# Fitting a minibinder to a charged helical surface of FliJ

The site on the Treponema flagellar protein FliJ posed a problem of mixed chemistry. Leucine, valine and phenylalanine side chains lay among lysines, an arginine and several acidic residues, so a binder had to cover nonpolar surface while accommodating charges of both signs.

Target sequence: MAKKFSFELQDVLDFRNFEKEQAEAELAKALAVETEIQDKLNNIAGQFIALKKTADTLTDFEDIAAANKHKIFLEYQKEELLKELAQAQLVTAQKREVLAEVMKKTTALEKLKEKQQAAYNEKLNKEENDFIDDLANARASNGMHFHQ

Starting minibinder, 92 residues: SDDARKARELARQIRAKLERVRAIVEYLEEIADSDDPADREEVRLLKARARRILDEIAELFKELMGYGGPDQAEVDAMLDSSDEFDQRVEAV

Folding the sequences together gives this model.
Amino acid sequence: MAKKFSFELQDVLDFRNFEKEQAEAELAKALAVETEIQDKLNNIAGQFIALKKTADTLTDFEDIAAANKHKIFLEYQKEELLKELAQAQLVTAQKREVLAEVMKKTTALEKLKEKQQAAYNEKLNKEENDFIDDLANARASNGMHFHQ
Amino acid sequence: SDDARKARELARQIRAKLERVRAIVEYLEEIADSDDPADREEVRLLKARARRILDEIAELFKELMGYGGPDQAEVDAMLDSSDEFDQRVEAV
Repeated sequence: MAKKFSFELQDVLDFRNFEKEQAEAELAKALAVETEIQDKLNNIAGQFIALKKTADTLTDFEDIAAANKHKIFLEYQKEELLKELAQAQLVTAQKREVLAEVMKKTTALEKLKEKQQAAYNEKLNKEENDFIDDLANARASNGMHFHQ
Repeated sequence: SDDARKARELARQIRAKLERVRAIVEYLEEIADSDDPADREEVRLLKARARRILDEIAELFKELMGYGGPDQAEVDAMLDSSDEFDQRVEAV
């Protein structure tokens, strides 16, 4: 009866895979924050476009002044959102680095497991061939016949 | 002969355990330079695991030597591997 391959460090690999899943979740949360801020910046851009179209048709001084004040406020909001985006991008970079470190460890363990699986398979094939050779030698000596 | 079959089975068990130690040693050497306290604790635990397996291998060698006529070259190669791994575990 052939033994199944067992990786000695499977418990360590499982733990590192759990850590990788947690790091991936943290990165996804950081990217979602960036997306939220980018969506707000896209909204501000849309407001600039709408304001420009309305302002181009204005002739009254008070209406032009109000439009200009609105533009200044939108510029302020845009600048604050750009600062928030820069900070969120720093968090994303941190989470990417954490994930990269965990992935180095899981990749090392996975490669070691693959190497040992290949060695196990080669050893299993050699044992099968040796058994067949032993069976043939025993058959030649005793005249017995065996089924695989 | 019956002794030859038992010796081959013990040698197979020893080789399987040596491969388990090899995996531990190679991983230990991959993380040996880390200053992370969690990695340092993992190194300590895995060194203990490797030592326990090496002790099991030593017991299997004692049993193997009780059977006359094992392939001495193979036995010597396995002993050399066990000594090498013991030195590598200690060095980490």

Nothing was measured in the lab: all structures were predicted, and each effect was judged from the computed interface.

The starting binder met the target with its first two helices. Each step was made on the best design so far and compared with it, and changes were carried forward only where stated.

## Step 1: A23→E + E26→K + R49→N

In binder helix 1, A23 grazed target F7, E8, L9, L112 and Q116, while E26 lay against L112 and formed a salt bridge with K115. In helix 2, R49 paired with target E8 and D11 and hydrogen-bonded to the E8 backbone. Computed binding went down sharply, and no reliable pose emerged. Removing salt bridges on both helices while crowding position 23 was a plausible cause, though the effects could not be separated.

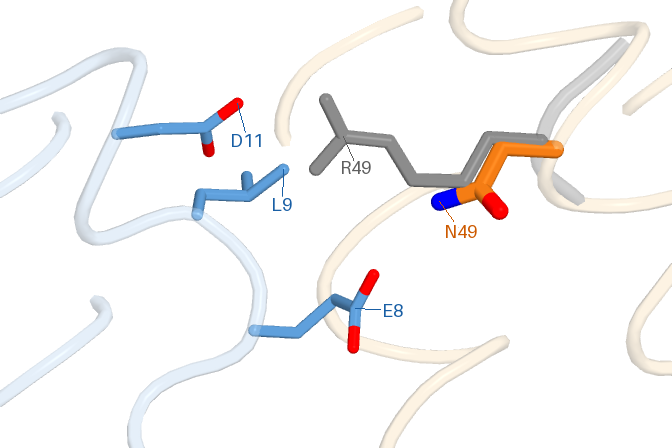
R49→N overlaid on the earlier pose near target E8, L9 and D11, with the old side chain gray, the new one orange and target residues blue. These views use one predicted model apiece and draw its polar contacts as dashes; only those that persist from model to model count as bonds in the text.

## Step 2: R49→Q

Binder R49, the partner of target E8 and D11, was changed alone. Predicted affinity was far lower, and the binder could not be placed with confidence. Glutamine can donate hydrogen bonds but is shorter and uncharged, which probably suited this acidic patch poorly.

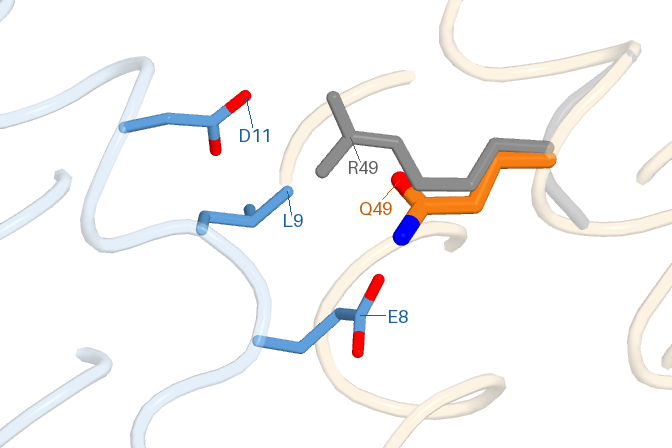
R49→Q overlaid on the earlier pose, with target E8, L9 and D11.

## Step 3: E30→D

E30, in binder helix 1, had no stable contact with the target. Shortening it by one methylene was expected to hurt badly and left the pose uncertain. The contacts did not explain this, although aspartate's weaker preference for helices may have contributed.

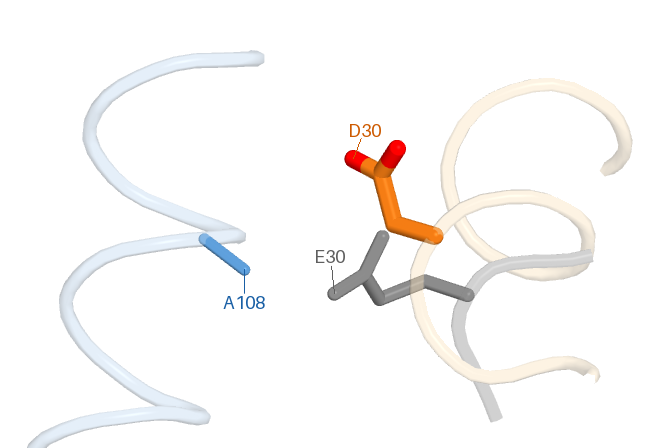
E30→D beside target A108.

## Step 4: E26→S

Serine replaced binder E26, which had rested on target L112 and paired with K115. The variant was expected to be a weaker binder and had no dependable pose. Serine probably offered neither the length to cover the leucine nor the charge to hold the lysine.

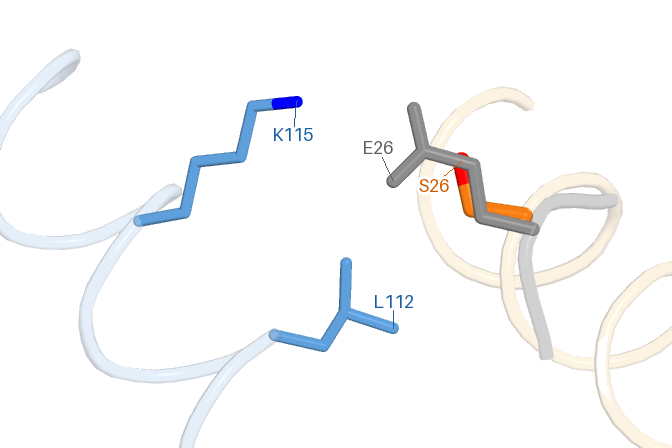
E26→S with target L112 and K115.

## Step 5: R8→L + A23→Q + E26→R

All three changes lay in binder helix 1. R8 had no lasting target partner, A23 lightly touched the surface around target E8 and Q116, and E26 engaged target L112 and K115. The combination was predicted to be strongly deleterious, with no trustworthy placement. An arginine facing target K115 may have been repelled, but the other changes could also have mattered.

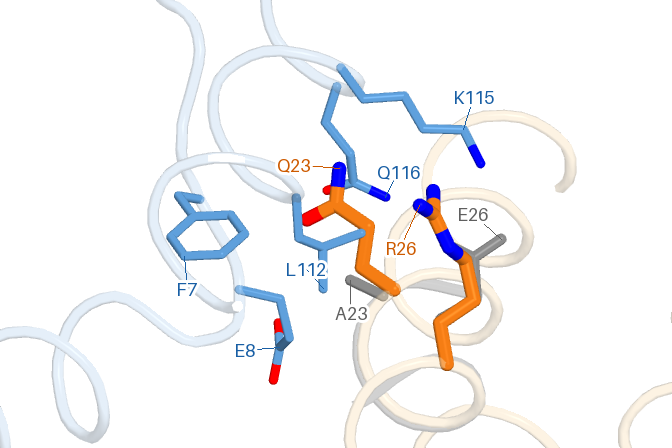
A23→Q + E26→R overlaid on the earlier pose, with target F7, E8, L112, K115 and Q116.

## Step 6: Y27→F

Y27, in binder helix 1, nestled against target L9, V12 and L109. Phenylalanine kept the ring and removed the hydroxyl. Computed binding fell steeply, and the pose was unresolved. This suggested a role for the hydroxyl, although the starting contacts showed no hydrogen bond to account for it.

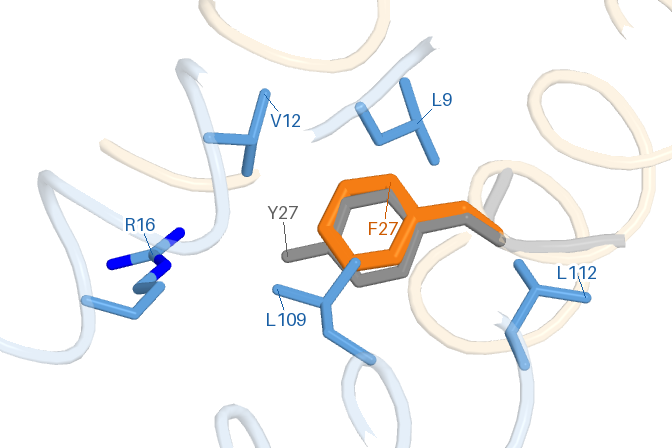
Y27→F overlaid on the earlier pose, with target L9, V12, R16, L109 and L112.

## Step 7: R12→Y + D39→Y + R49→K

Binder R12, in helix 1, made no consistent contact. In helix 2, D39 bridged target R16 and K105, and R49 bridged target E8 and D11. Predicted affinity was much lower, without a convincing pose. Losing the acid between two positive groups was one possible cause, and lysine's more limited hydrogen bonding was another.

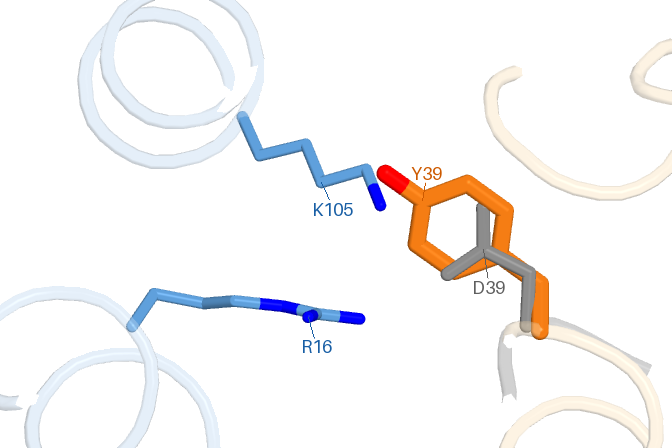
D39→Y overlaid on the earlier pose, with target R16 and K105.

## Step 8: L18→A + E19→S + S82→V

Neither L18 in binder helix 1 nor S82 in helix 3 touched the target steadily, while binder E19 had a backbone hydrogen bond with target Q116. Together the changes were expected to hurt greatly, and no clear pose was found. Trimming the leucine might have loosened the binder's own fold, but no change was isolated here.

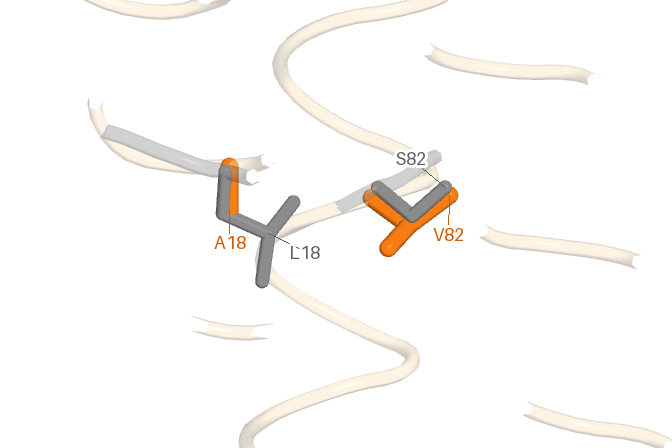
S82→V + L18→A overlaid on the earlier pose, with no target residue near enough to draw.

## Step 9: I53→R

I53, one turn beyond R49 in binder helix 2, only brushed target E8. With arginine there, computed binding went up, and this became the best design so far. R53 formed a salt bridge with target E8, and binder A23 settled against target Q116. A long, positive side chain apparently made better use of the nearby acid than isoleucine had.

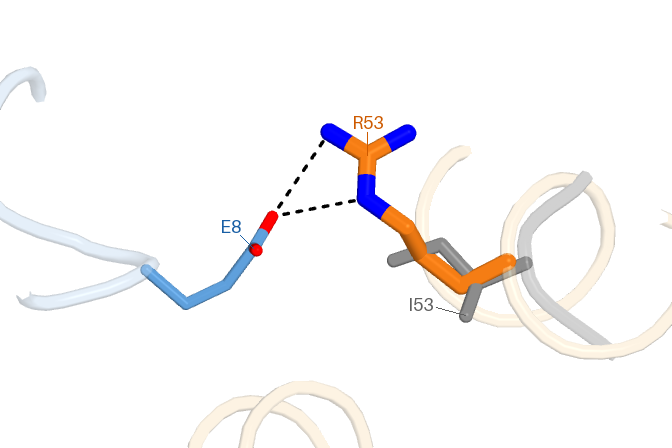
I53→R beside target E8.

## Step 10: E19→S

On the design carrying R53, binder E19 and its backbone hydrogen bond with target Q116 were tested by a single change to serine. Predicted affinity was lower. S19 still hydrogen-bonded to Q116, so the contacts gave little explanation. The lost negative charge may have mattered near the target's lysines.

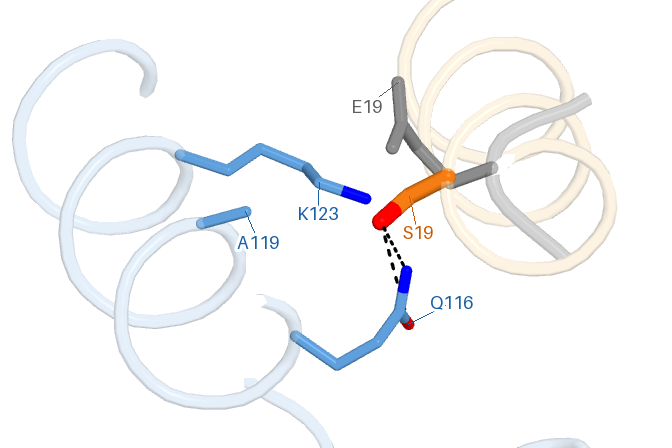
Binder E19→S with target Q116, A119 and K123.

## Step 11: R49→P

Proline replaced binder R49, which had held target D11 and both the side chain and backbone of E8. The result was expected to be a far weaker binder and could not be positioned reliably. Like every other replacement here, proline removed the guanidinium group, and it probably distorted helix 2 as well.

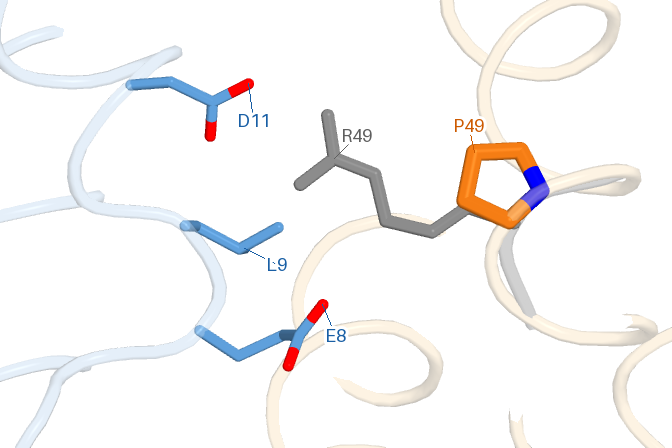
R49→P overlaid on the earlier pose, with target E8, L9 and D11.

## Step 12: Y27→G

Binder Y27, then lying against target L9 and L109, lost its whole side chain. The change was predicted to be neutral and was not kept. G27 had no stable contact, and the binder adopted a different pose. The result therefore probably reflected another way of docking and said little about tyrosine's value in the original one.

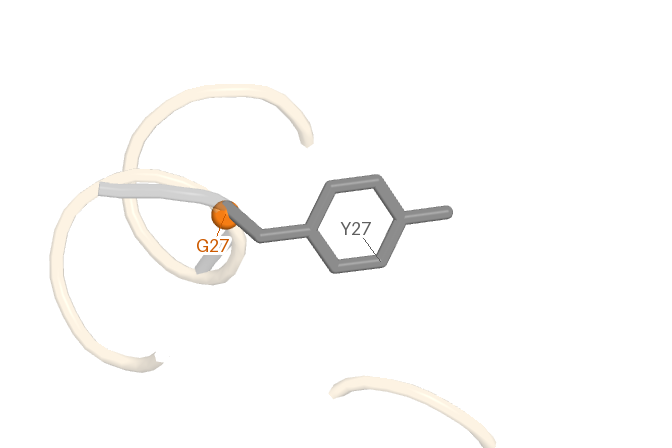
Y27→G with the old binder overlaid on the new pose and no target residue near enough to draw.

## Step 13: Y27→N

The same binder tyrosine, in contact with target L9 and L109, became a small polar asparagine. Computed binding stayed about level, and tyrosine was retained. Again the pose differed, and N27 found no lasting partner. The new arrangement may have compensated for the missing ring.

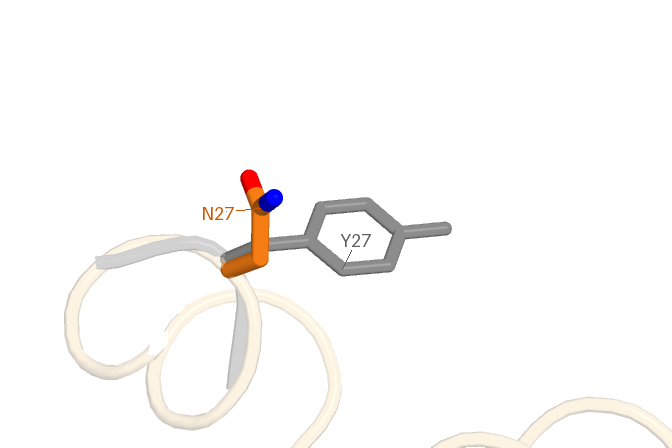
Y27→N with the old binder overlaid on the new pose and no target residue within drawing range.

## Step 14: E30→F + V43→I + M65→A

Binder E30 in helix 1 and V43 and M65 in helix 2 all lacked steady target contacts. Predicted affinity was higher, and all three changes joined R53 in the best design so far. F30 lay across target K104, K105 and A108, while I43 and A65 gained no such partners. A ring can cover alanine and the nonpolar stems of lysines, which offered a plausible explanation, but F30 was never tested alone.

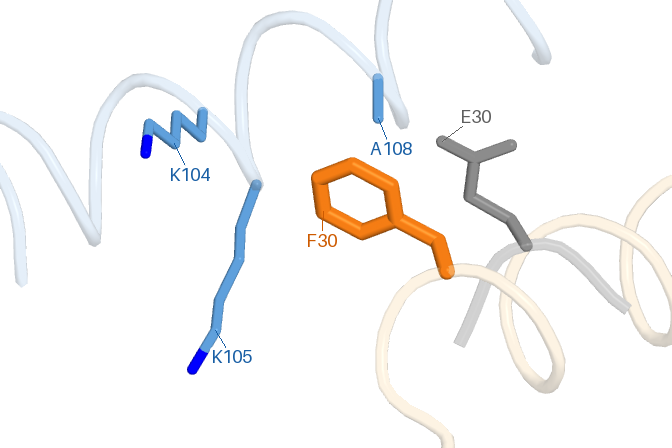
E30→F with target K104, K105 and A108.

## Step 15: E42→I

E42, in binder helix 2, formed a salt bridge with target R16. Isoleucine was predicted to be beneficial and was carried forward. I42 packed against target V12 and F15. Binder Y27 gained contact with target A108 and a hydrogen bond to the K105 backbone, but left V12. Binder R49 lost its salt bridge with target E8, and binder D36 came near the like-charged target E19. The added nonpolar burial and the adjustment of Y27 seemingly outweighed these costs.

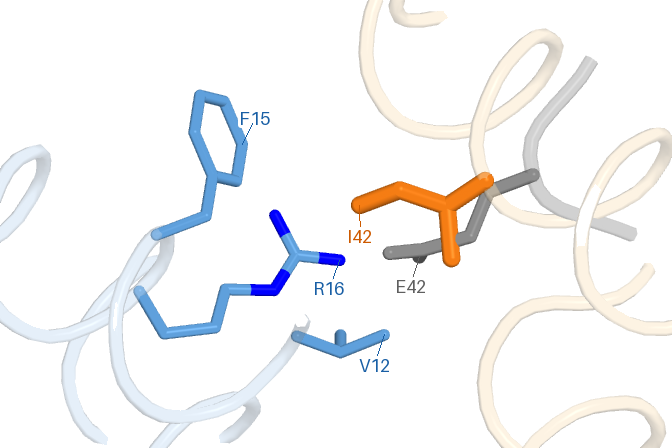
E42→I with target V12, F15 and R16.

## Step 16: Y27→Q

By now binder Y27 touched target L9, A108, L109 and L112 and hydrogen-bonded to R16 and the K105 backbone. Glutamine sent computed binding far down and left no credible pose. It probably could not replace the ring's packing, and unlike the earlier glycine and asparagine variants, this design showed no workable alternative placement.

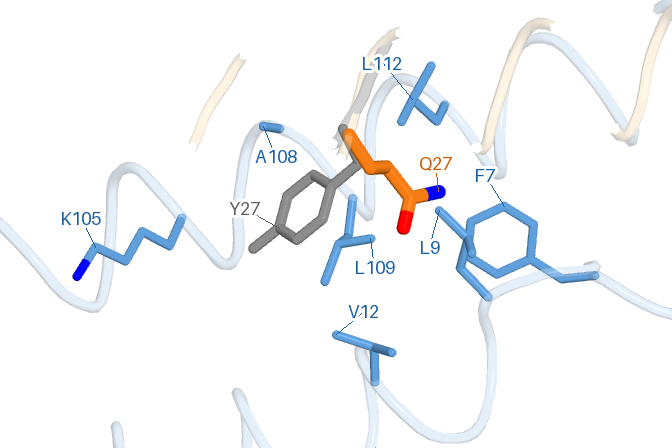
Y27→Q overlaid on the earlier pose, with target F7, L9, V12, K105, A108, L109 and L112.

## Step 17: R15→D

R15, in binder helix 1, had started near the like-charged target K123 but now had no regular contact. Reversing its charge left predicted affinity essentially unchanged, so arginine stayed. D15 touched K123 and formed a salt bridge with it, and binder D36 paired with target K105. These pairs may have been too exposed to water to add much.

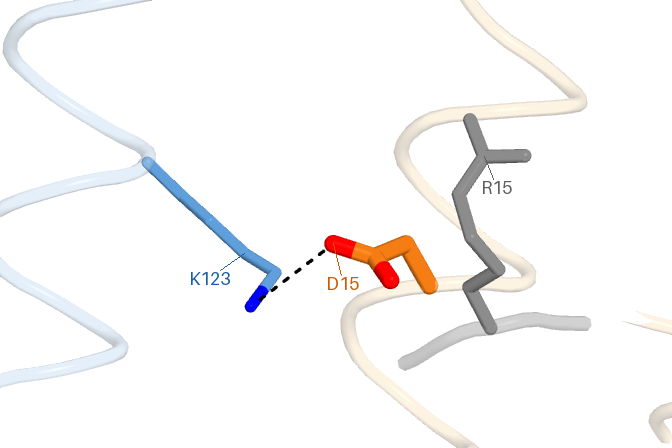
R15→D beside target K123.

## Step 18: R15→D + A38→T + E41→F

Binder R15 and E41 had no steady partners, while A38, near E41 in helix 2, rested on target F15. The set was expected neither to help nor to hurt and was not adopted. D15 again paired with target K123, T38 stayed on F15, and binder E19 gained a hydrogen bond to target Q116. F41 made no stable contact, so its ring probably covered little of the target.

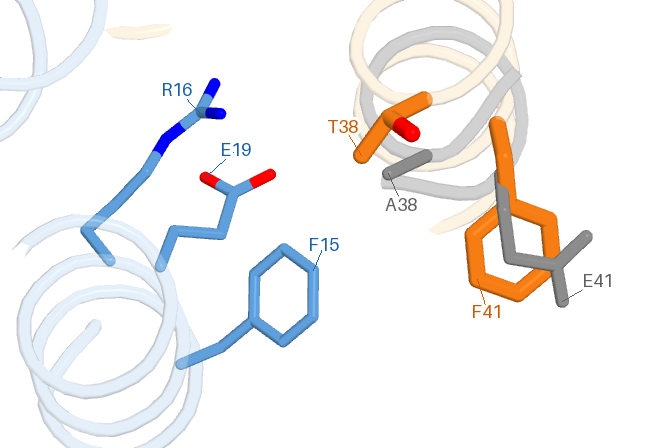
A38→T + E41→F with target F15, R16 and E19.

## The design with E30→F + E42→I + V43→I + I53→R + M65→A

The best design overall came from step 15 and included the changes from steps 9 and 14. Its predicted affinity was far higher than that of the starting binder, and its interface was modelled with confidence.

Final sequence: SDDARKARELARQIRAKLERVRAIVEYLEFIADSDDPADREIIRLLKARARRRLDEIAELFKELAGYGGPDQAEVDAMLDSSDEFDQRVEAV

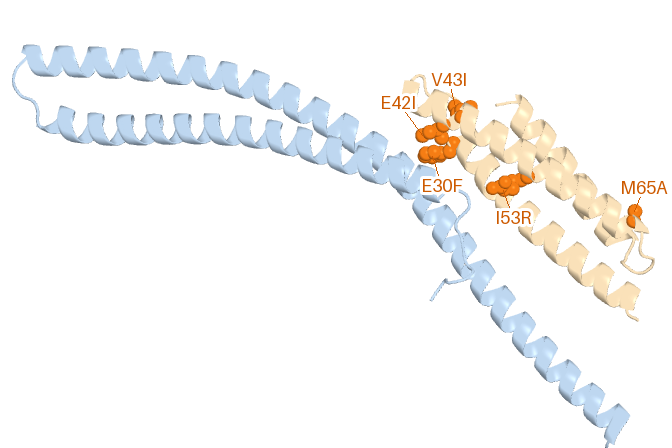
The whole final complex, with the target pale blue, the binder pale orange and side chains that differ from the start as orange spheres.

The predictions favored a nonpolar center bordered by matched charges. In the center, binder Y27 supplied both a ring for target L9, A108, L109 and L112 and hydrogen bonds to R16 and K105. Aliphatic side chains at binder positions 24, 42 and 46 covered target L9, V12 and F15, helped by A38. An aromatic residue at position 30 extended this cover to target K104, K105 and A108, although its benefit was seen only in combination.

At the border, the modelled interface used arginines at binder positions 20, 49 and 53 around target E8 and D11, and another at 12 for target E127. Acids at binder positions 26 and 39 met target K115 and the R16 and K105 pair, respectively.

The predictions argued against replacing binder R49 or E26, and against serine at 19 or aspartate at 30. Replacing Y27 either cut computed binding sharply or changed the pose without gain. Larger residues at 23 and tyrosine at 39 were suspect, but appeared only alongside other changes. Salt bridges were not equally valuable: one to target E8 accompanied a predicted gain, one to K123 added nothing evident, and the one from binder position 42 was better traded for nonpolar packing.